# Shaping a minibinder against the PP7 capsid protein

Our target is the capsid protein of Pseudomonas phage PP7.

Target sequence: SKTIVLSVGEATRTLTEIQSTADRQIFEEKVGPLVGRLRLTASLRQNGAKTAYRVNLKLDQADVVDCSTSVCGELPKVRYTQVWSHDVTIVANSTEASRKSLYDLTKSLVATSQVEDLVVNLVPLG

Starting binder sequence: SRLRRRFKRELRKLRRVARKAKRVAEKNSDKVEARVFYDRLEDNIMARAYSMALAYNNPSGLADYDIEFIIDDVKDLIRDLEQFIKEYDNN

Structure prediction before any mutation:
Amino acid sequence: SKTIVLSVGEATRTLTEIQSTADRQIFEEKVGPLVGRLRLTASLRQNGAKTAYRVNLKLDQADVVDCSTSVCGELPKVRYTQVWSHDVTIVANSTEASRKSLYDLTKSLVATSQVEDLVVNLVPLG
Amino acid sequence: SRLRRRFKRELRKLRRVARKAKRVAEKNSDKVEARVFYDRLEDNIMARAYSMALAYNNPSGLADYDIEFIIDDVKDLIRDLEQFIKEYDNN
């Protein structure tokens, strides 16, 4: 089956396709406890008039609560989930070069310390 | 307009299905997998809240294809909520 491997430092996390339809795929980790598993949803759709495409990538993860009191017991608990979602709207007659340019710019943007500060430290772009 | 009517119809269905899914989640609160699944669905709804509000209140500021894609988002949410209900509603 299809997989996507994400590398974070020296660790890897593998997402395995669990669902596929004509325009949407869902990948999910198959190892580890259900809490904290990564899930990736990817879609490619065209509007009825065929003038535009929408690409969506959605990565979500549950955050695990460290229970240091006896009330929580031994099992980890889900405190909340977090979602990172990318929507890309593409005009149907766009060139491959223009789409590649947007992709490259997006990679550069996400890699900046300013975007890291925004997402991790919740500080406006500086 | 036709797109606006479609959007409002799907949004009404989303509200109905979401209420049922919440009740099902409450009945299954002792199951970790149900809690994780439902929490993800709720987060997915919230991630789309702004675009749905925009399409509802000011659709003339959006291109037709934006509205069509927002309708698709609503349909995805409905389908995922229905799958949760199917899996955990024991009726």
């Amino acid at each position: 089956s299809k997989t996507i491997v994400l590398s974070v430092g020296e660790a890897t996390r593998t997402l395995t396709e669990i669902q596929s339809t004509a325009d949407r795929q869902i990948f999910e980790e198959k190892v580890g406890p259900l809490v904290g598993r990564l899930r990736l949803t990817a879609s490619l759709r065209q509007n009825g008039a065929k003038t535009a495409y929408r690409v969506n990538l959605k990565l979500d993860q549950a955050d695990v609560v460290d229970c240091s009191t006896s009330v929580c017991g031994e099992l980890p608990k889900v405190r909340y989930t977090q979602v990172w979602s990318h929507d890309v709207t593409i005009v149907a007659n766009s060139t491959e070069a223009s789409r590649k340019s947007l992709y490259d710019l997006t990679k550069s943007l996400v890699a900046t310390s300013q975007v890291e500060d925004l997402v991790v430290n919740l500080v406006p772009l500086g | 307009s036709r797109l606006r009517r479609r959007f409002k119809r799907e949004l009404r269905k989303l509200r109905r299905v979401a209420r049922k899914a919440k009740r099902v989640a409450e009945k299954n609160s002792d199951k970790v997998e149900a809690r994780v699944f439902y929490d993800r669905l709720e987060d997915n709804i919230m991630a789309r809240a702004y675009s749905m509000a925009l399409a509802y209140n000011n659709p003339s500021g959006l291109a037709d294809y934006d509205i069509e894609f927002i309708i698709d988002d609503v349909k995805d949410l409905i389908r995922d909520l229905e799958q949760f209900i199917k899996e955990y509603d024991n009726n």

All structures and effects here come from computation, not from experiment.

## Helix 3 beside the target's Arg45

We begin with p.Asp72Tyr on the binder; predicted affinity rises slightly over the starting design. Both side chains rest against the target's Arg45, and the aspartate makes no salt bridge there. A tyrosine ring plausibly offers the arginine a broader surface to lie on. This variant becomes the parent, the best design so far, on which we build.

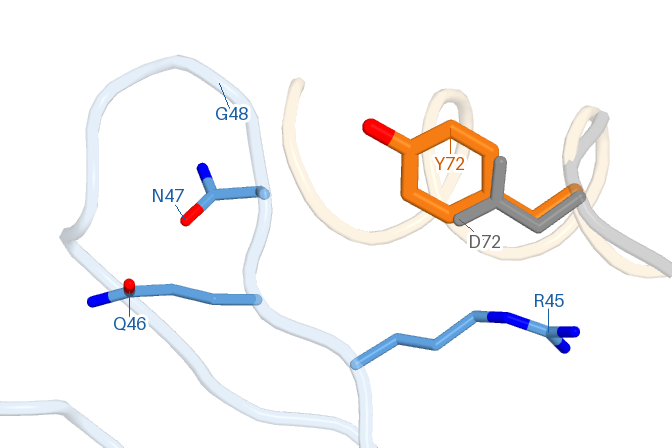
Here is p.Asp72Tyr near target Arg45, Gln46 and Asn47, with the old side chain gray, the new one orange and target residues blue. These views use one predicted model apiece and draw its polar contacts as dashes; some don't hold up in repeat predictions, and the text doesn't count them.

## Helix 2 over the target's Thr81

The p.Asp39Ser form of the binder is predicted to grip the target about as tightly as the parent. Aspartate only grazes the target's Thr81, whereas serine sits against it and makes a hydrogen bond. A new hydrogen bond, then, need not bring a gain, and we keep the parent.

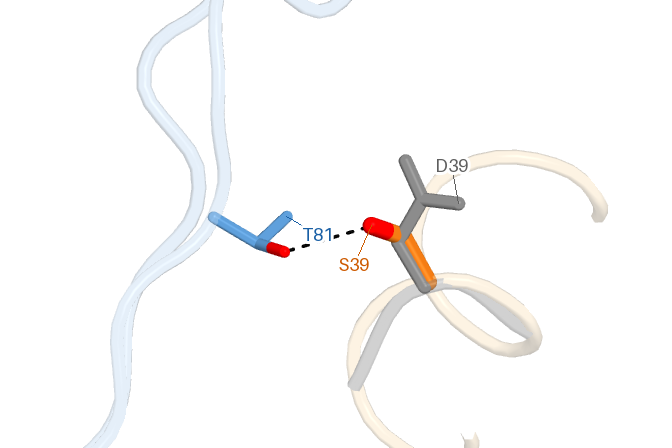
We see p.Asp39Ser beside target Thr81.

Within the binder, pairing p.Asp39Ser with p.Asp43Ala greatly increases computed affinity. Ser39 again bonds to the target's Thr81. Ala43 stays against that threonine but gives up the aspartate's hydrogen bond to it and its contact with target Val83. Next door, binder Asn44 gains a hydrogen bond to target Asp60.

Since serine alone changes little, alanine makes the difference, at least alongside Ser39. Perhaps it spares the cost of stripping water from a charge against an uncharged surface. We carry both mutations forward.

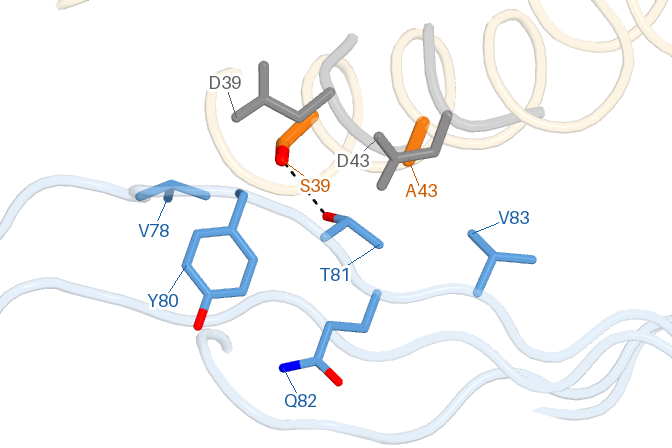
Mutations p.Asp39Ser and p.Asp43Ala appear with target Val78, Thr81 and Val83.

## Along helix 3

With p.Arg79Glu and p.Gln83Glu, the binder is expected to bind much as before. Position 79 trades an arginine near the target's positive Arg24 and Arg45 for a salt bridge to Arg24, while binder Glu83 just brushes target Gln19. The charges look better matched, so the contacts don't explain the flat result. Neither mutation stays.

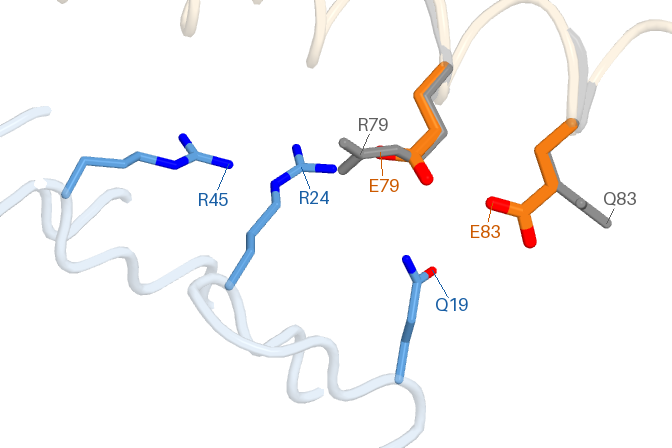
Here p.Arg79Glu and p.Gln83Glu are drawn with target Gln19, Arg24 and Arg45.

Next we assess p.Glu68Thr with p.Phe69Trp, and modelled binding is weaker than the parent's. Threonine still touches the target's Asn47 but loses the hydrogen bond to its Gly48 backbone. Tryptophan covers the same target patch as phenylalanine, Arg45 to Asn47 and Ala52 to Arg54. Either the missing bond or the extra bulk could be responsible, and we drop both mutations.

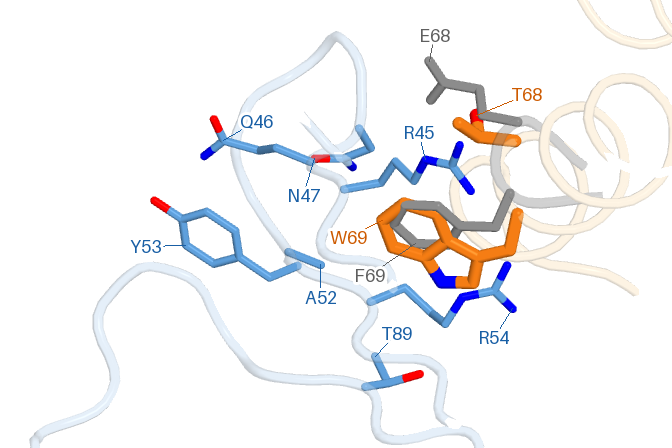
Target Arg45 to Asn47 and Ala52 to Arg54 accompany p.Glu68Thr and p.Phe69Trp.

## The ends of helix 2 and the target's charged side chains

Now take p.Arg48Lys with p.Ala55Val; predicted affinity falls below the parent's. Lysine, like arginine, forms a salt bridge to the target's Asp87 close to its Arg54, and position 55 makes no lasting contact either way. Binder Asn44 loses its bond to target Asp60, but other contacts appear, so the cause is unclear. The parent stands.

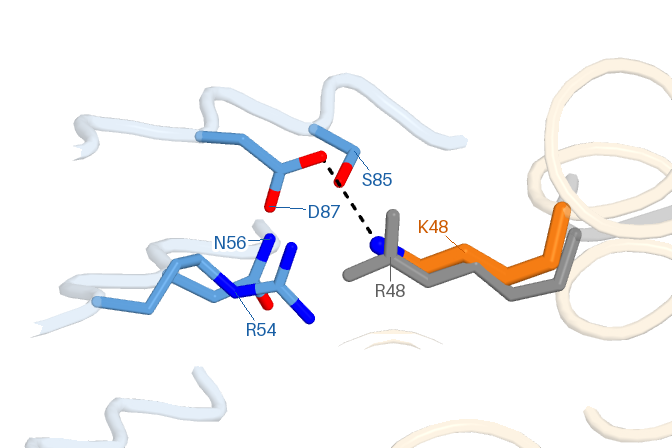
This is p.Arg48Lys among target Arg54, Asn56, Ser85 and Asp87.

The p.Glu33Leu form is computed to hold the target slightly less tightly. Both side chains lean on the target's Leu34, so we might expect leucine to suit it. Nearby contacts rearrange without clearly explaining the small loss, and we keep the glutamate.

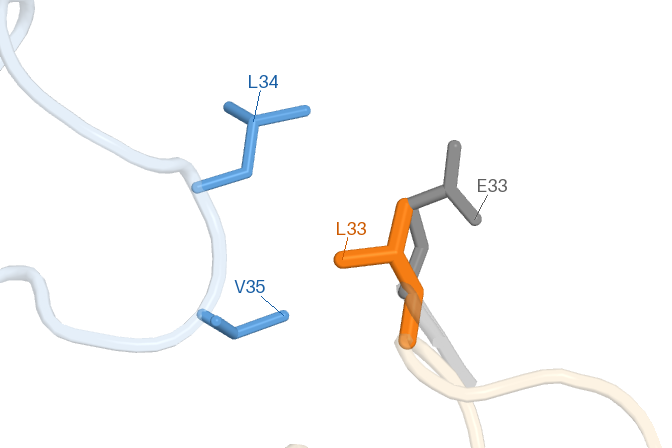
We see p.Glu33Leu with target Leu34 and Val35.

Together, p.Val32Trp and p.Asp76Lys sharply decrease the binder's predicted affinity. Where valine skims the target's Leu34 and Val35, tryptophan presses on its Leu34, Val64 and Pro76, and binder Glu33 and Val36 lose their contacts with Leu34 and Val35. On helix 3, lysine swaps salt bridges to target Arg24 and Arg45 for a hydrogen bond to target Ser43. Reversing a charge beside arginines is a likely cost, though the tryptophan may contribute. Neither is kept.

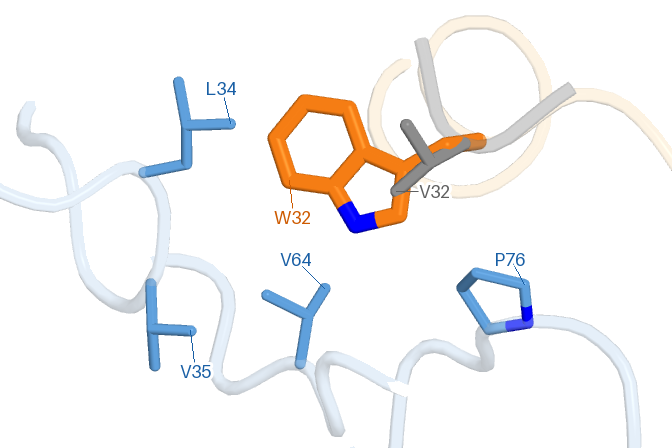
Target Leu34, Val35, Val64 and Pro76 are shown around p.Val32Trp.

With p.Phe37Asp, the prediction is that the binder may well bind just as before. Phenylalanine hardly reaches the target's Arg39, while aspartate forms a salt bridge with it. Possibly that attraction only repays the water both charges give up. The parent is unchanged.

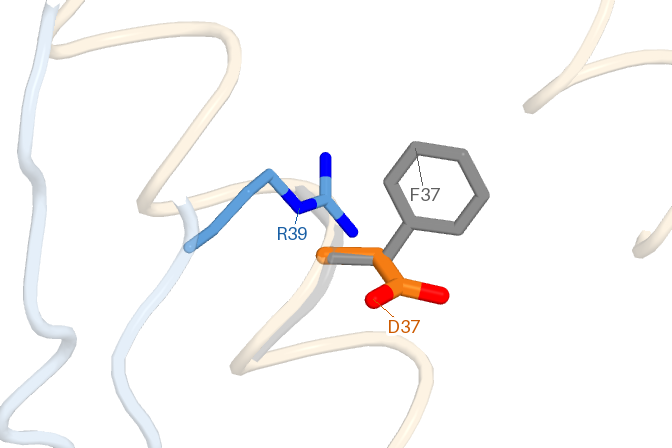
Here p.Phe37Asp sits beside target Arg39.

We turn to p.Arg48Glu with p.Tyr72Asp, whose modelled binding is weaker than the parent's. Glu48 pairs with the target's Lys58, but the bridge to its Asp87 is gone. Asp72 still lies against target Arg45, while undoing the earlier, mildly favorable tyrosine. Both changes could cost something, and we leave them behind.

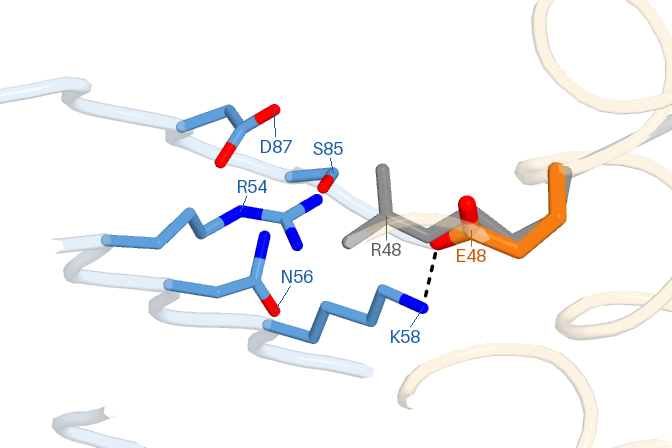
Mutation p.Arg48Glu appears with target Arg54, Lys58 and Asp87.

## Both helices across the target's strands

Consider p.Phe37Glu with p.Arg79Trp; predicted affinity edges above the parent's. Glu37 makes a salt bridge to the target's Arg39, although it also approaches the target's negative Glu28. Trp79 only skims target Gln19 and Arg24, but the swap removes a positive charge near target Arg24 and Arg45. Similar charge adjustments in earlier variants make little difference, so we can't assign this small gain to either. Both enter the parent.

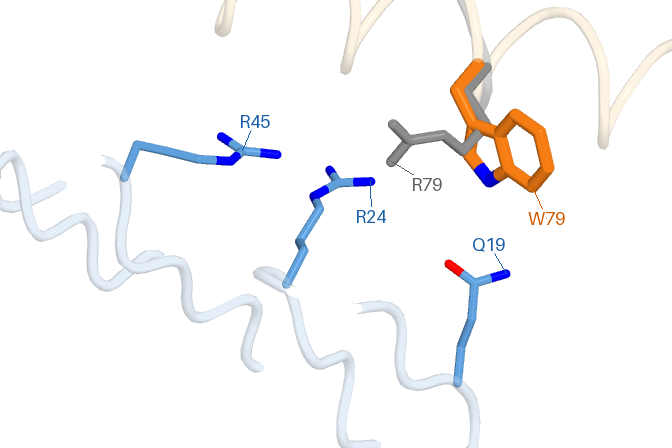
We see p.Arg79Trp with target Gln19, Arg24 and Arg45.

The form carrying p.Arg40Gln and p.Phe69Asp is predicted to grip far less tightly. In the parent, Arg40 bridges to the target's Asp60 and hydrogen-bonds to its backbone at Arg37 and Asp60, while Phe69 spreads across the patch around target Ala52. Now the binder shifts, with Gln40 meeting target Val78 and Thr81, and Asp69 pairing with target Arg45 and Lys58. These new contacts apparently cannot replace the old anchors, so we keep the parent.

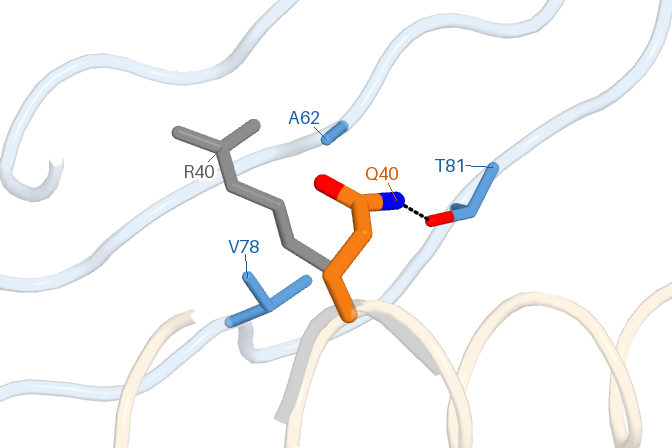
With the old binder laid onto the new pose, p.Arg40Gln appears near target Ala62, Val78 and Thr81.

Within the binder, p.Ala47Glu plus p.Trp79Glu increases computed affinity. Alanine scarcely reaches the target's Val83; the longer glutamate lies against both Val83 and Ser85 and hydrogen-bonds to that serine. Position 79 remains at the fringe of target Gln19 and Arg24. The added reach at 47 is a tempting explanation, but a negative charge at 79 may also suit the nearby arginines. We carry both forward.

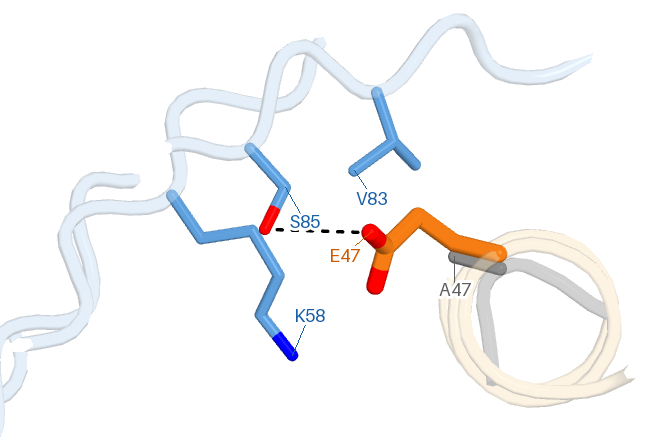
Target Lys58, Val83 and Ser85 are drawn with p.Ala47Glu.

With p.Glu33Ser and p.Asn44Ala, the binder is expected to bind less avidly. Position 33 goes from no lasting contact to a glancing one with the target's Leu34. Alanine at 44 loses the asparagine's hydrogen bonds to target Lys58 and Asp60, and binder Arg40 lets go of the Asp60 backbone. That thinned polar network is the likelier cause, though the mutations aren't separated here. We keep neither.

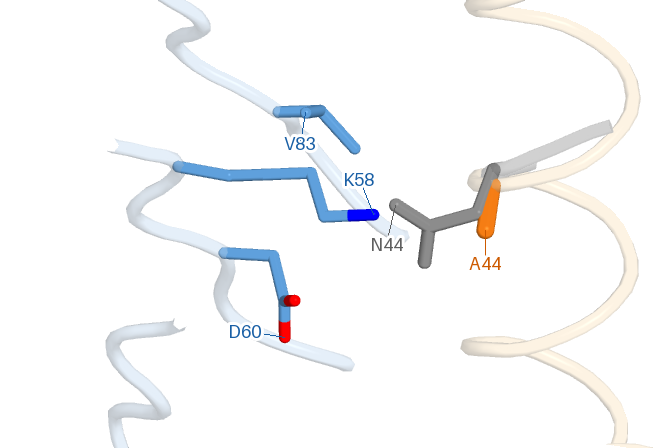
This is p.Asn44Ala near target Lys58, Asp60 and Val83.

Now it is p.Phe69Gln with p.Tyr72Trp that we assess, and predicted binding is far weaker than the parent's. The binder cannot be placed reliably on the target, so we have no new contacts to read. Losing the broad packing of Phe69 is a plausible reason, but a larger ring at 72, where tyrosine meets target Arg45, might also interfere. The parent stays.

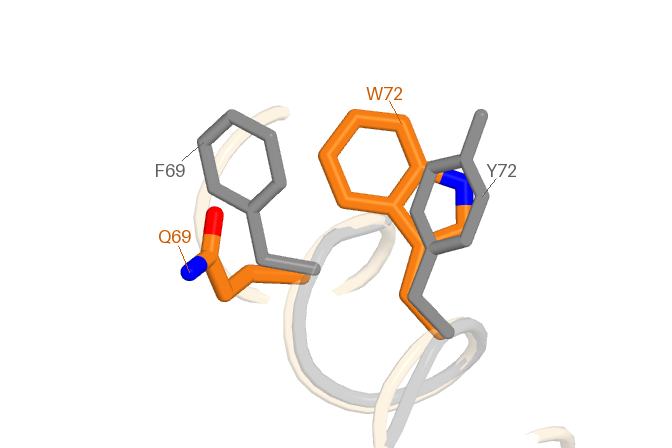
Mutations p.Phe69Gln and p.Tyr72Trp are shown with the old binder laid onto the new pose and no target residue near enough to draw.

Take p.Arg40Ser with p.Arg48Lys; predicted affinity drops far below the parent's. Serine hydrogen-bonds to the target's Asp60 but lacks the arginine's salt bridge and backbone bonds. Binder Glu37 also loses its bridge to target Arg39, and binder Glu47 its bond to target Ser85. Lys48 keeps the bridge to target Asp87, which points toward position 40, although that lysine appears in an earlier weaker variant too. Neither mutation is retained.

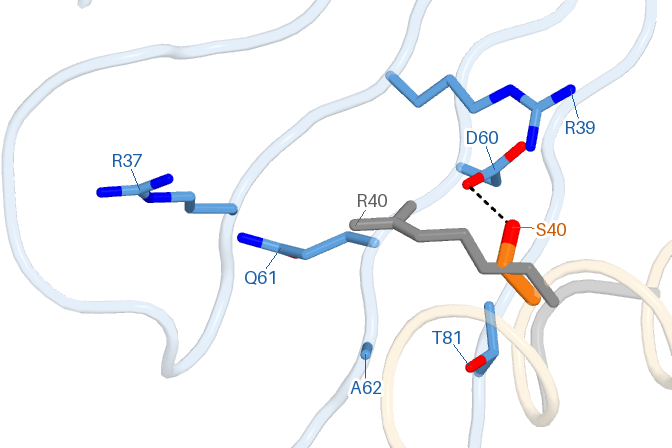
We see p.Arg40Ser with target Arg37, Arg39, Asp60 and Thr81.

## The interface as a whole

The best design in this series carries p.Phe37Glu, p.Asp39Ser, p.Asp43Ala, p.Ala47Glu, p.Asp72Tyr and p.Arg79Glu relative to the start. It is predicted to bind far better than the starting design, with a confidently modelled interface.

Its sequence is: SRLRRRFKRELRKLRRVARKAKRVAEKNSDKVEARVEYSRLEANIMERAYSMALAYNNPSGLADYDIEFIIYDVKDLIEDLEQFIKEYDNN

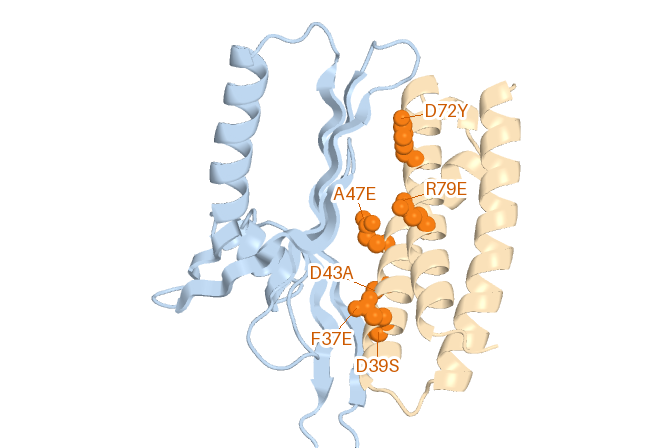
The whole complex shows the target in pale blue and the binder in pale orange, with side chains that differ from the start as orange spheres.

So what does this target want? On binder helix 2, the predictions favor arginine at 40 and asparagine at 44, sharing a polar network around the target's Asp60, and arginine at 48 facing its Asp87. Over target Thr81, they favor small, uncharged side chains, especially alanine at 43 alongside serine at 39. Glutamates at binder positions 37 and 47 fit beside target Arg39 and Ser85, though neither is tested alone.

On helix 3, the predictions favor phenylalanine at 69 across the target's strands and, modestly, tyrosine at 72 against its Arg45. Binder Glu68 reaches the target's Gly48 backbone, while binder Asp73, Asp76 and Asp80 meet the positive patch of target Arg54, Arg45 and Arg24. Position 79 appears tolerant.

Mostly through paired mutations, the predictions argue against shortening the binder's Arg40 or Asn44, replacing its Phe69 or Arg48, leaving aspartate at 43, or putting a positive charge at 76. They favor preserving those central contacts, since an extra salt bridge or a more hydrophobic side chain at the edge is no guarantee of a gain.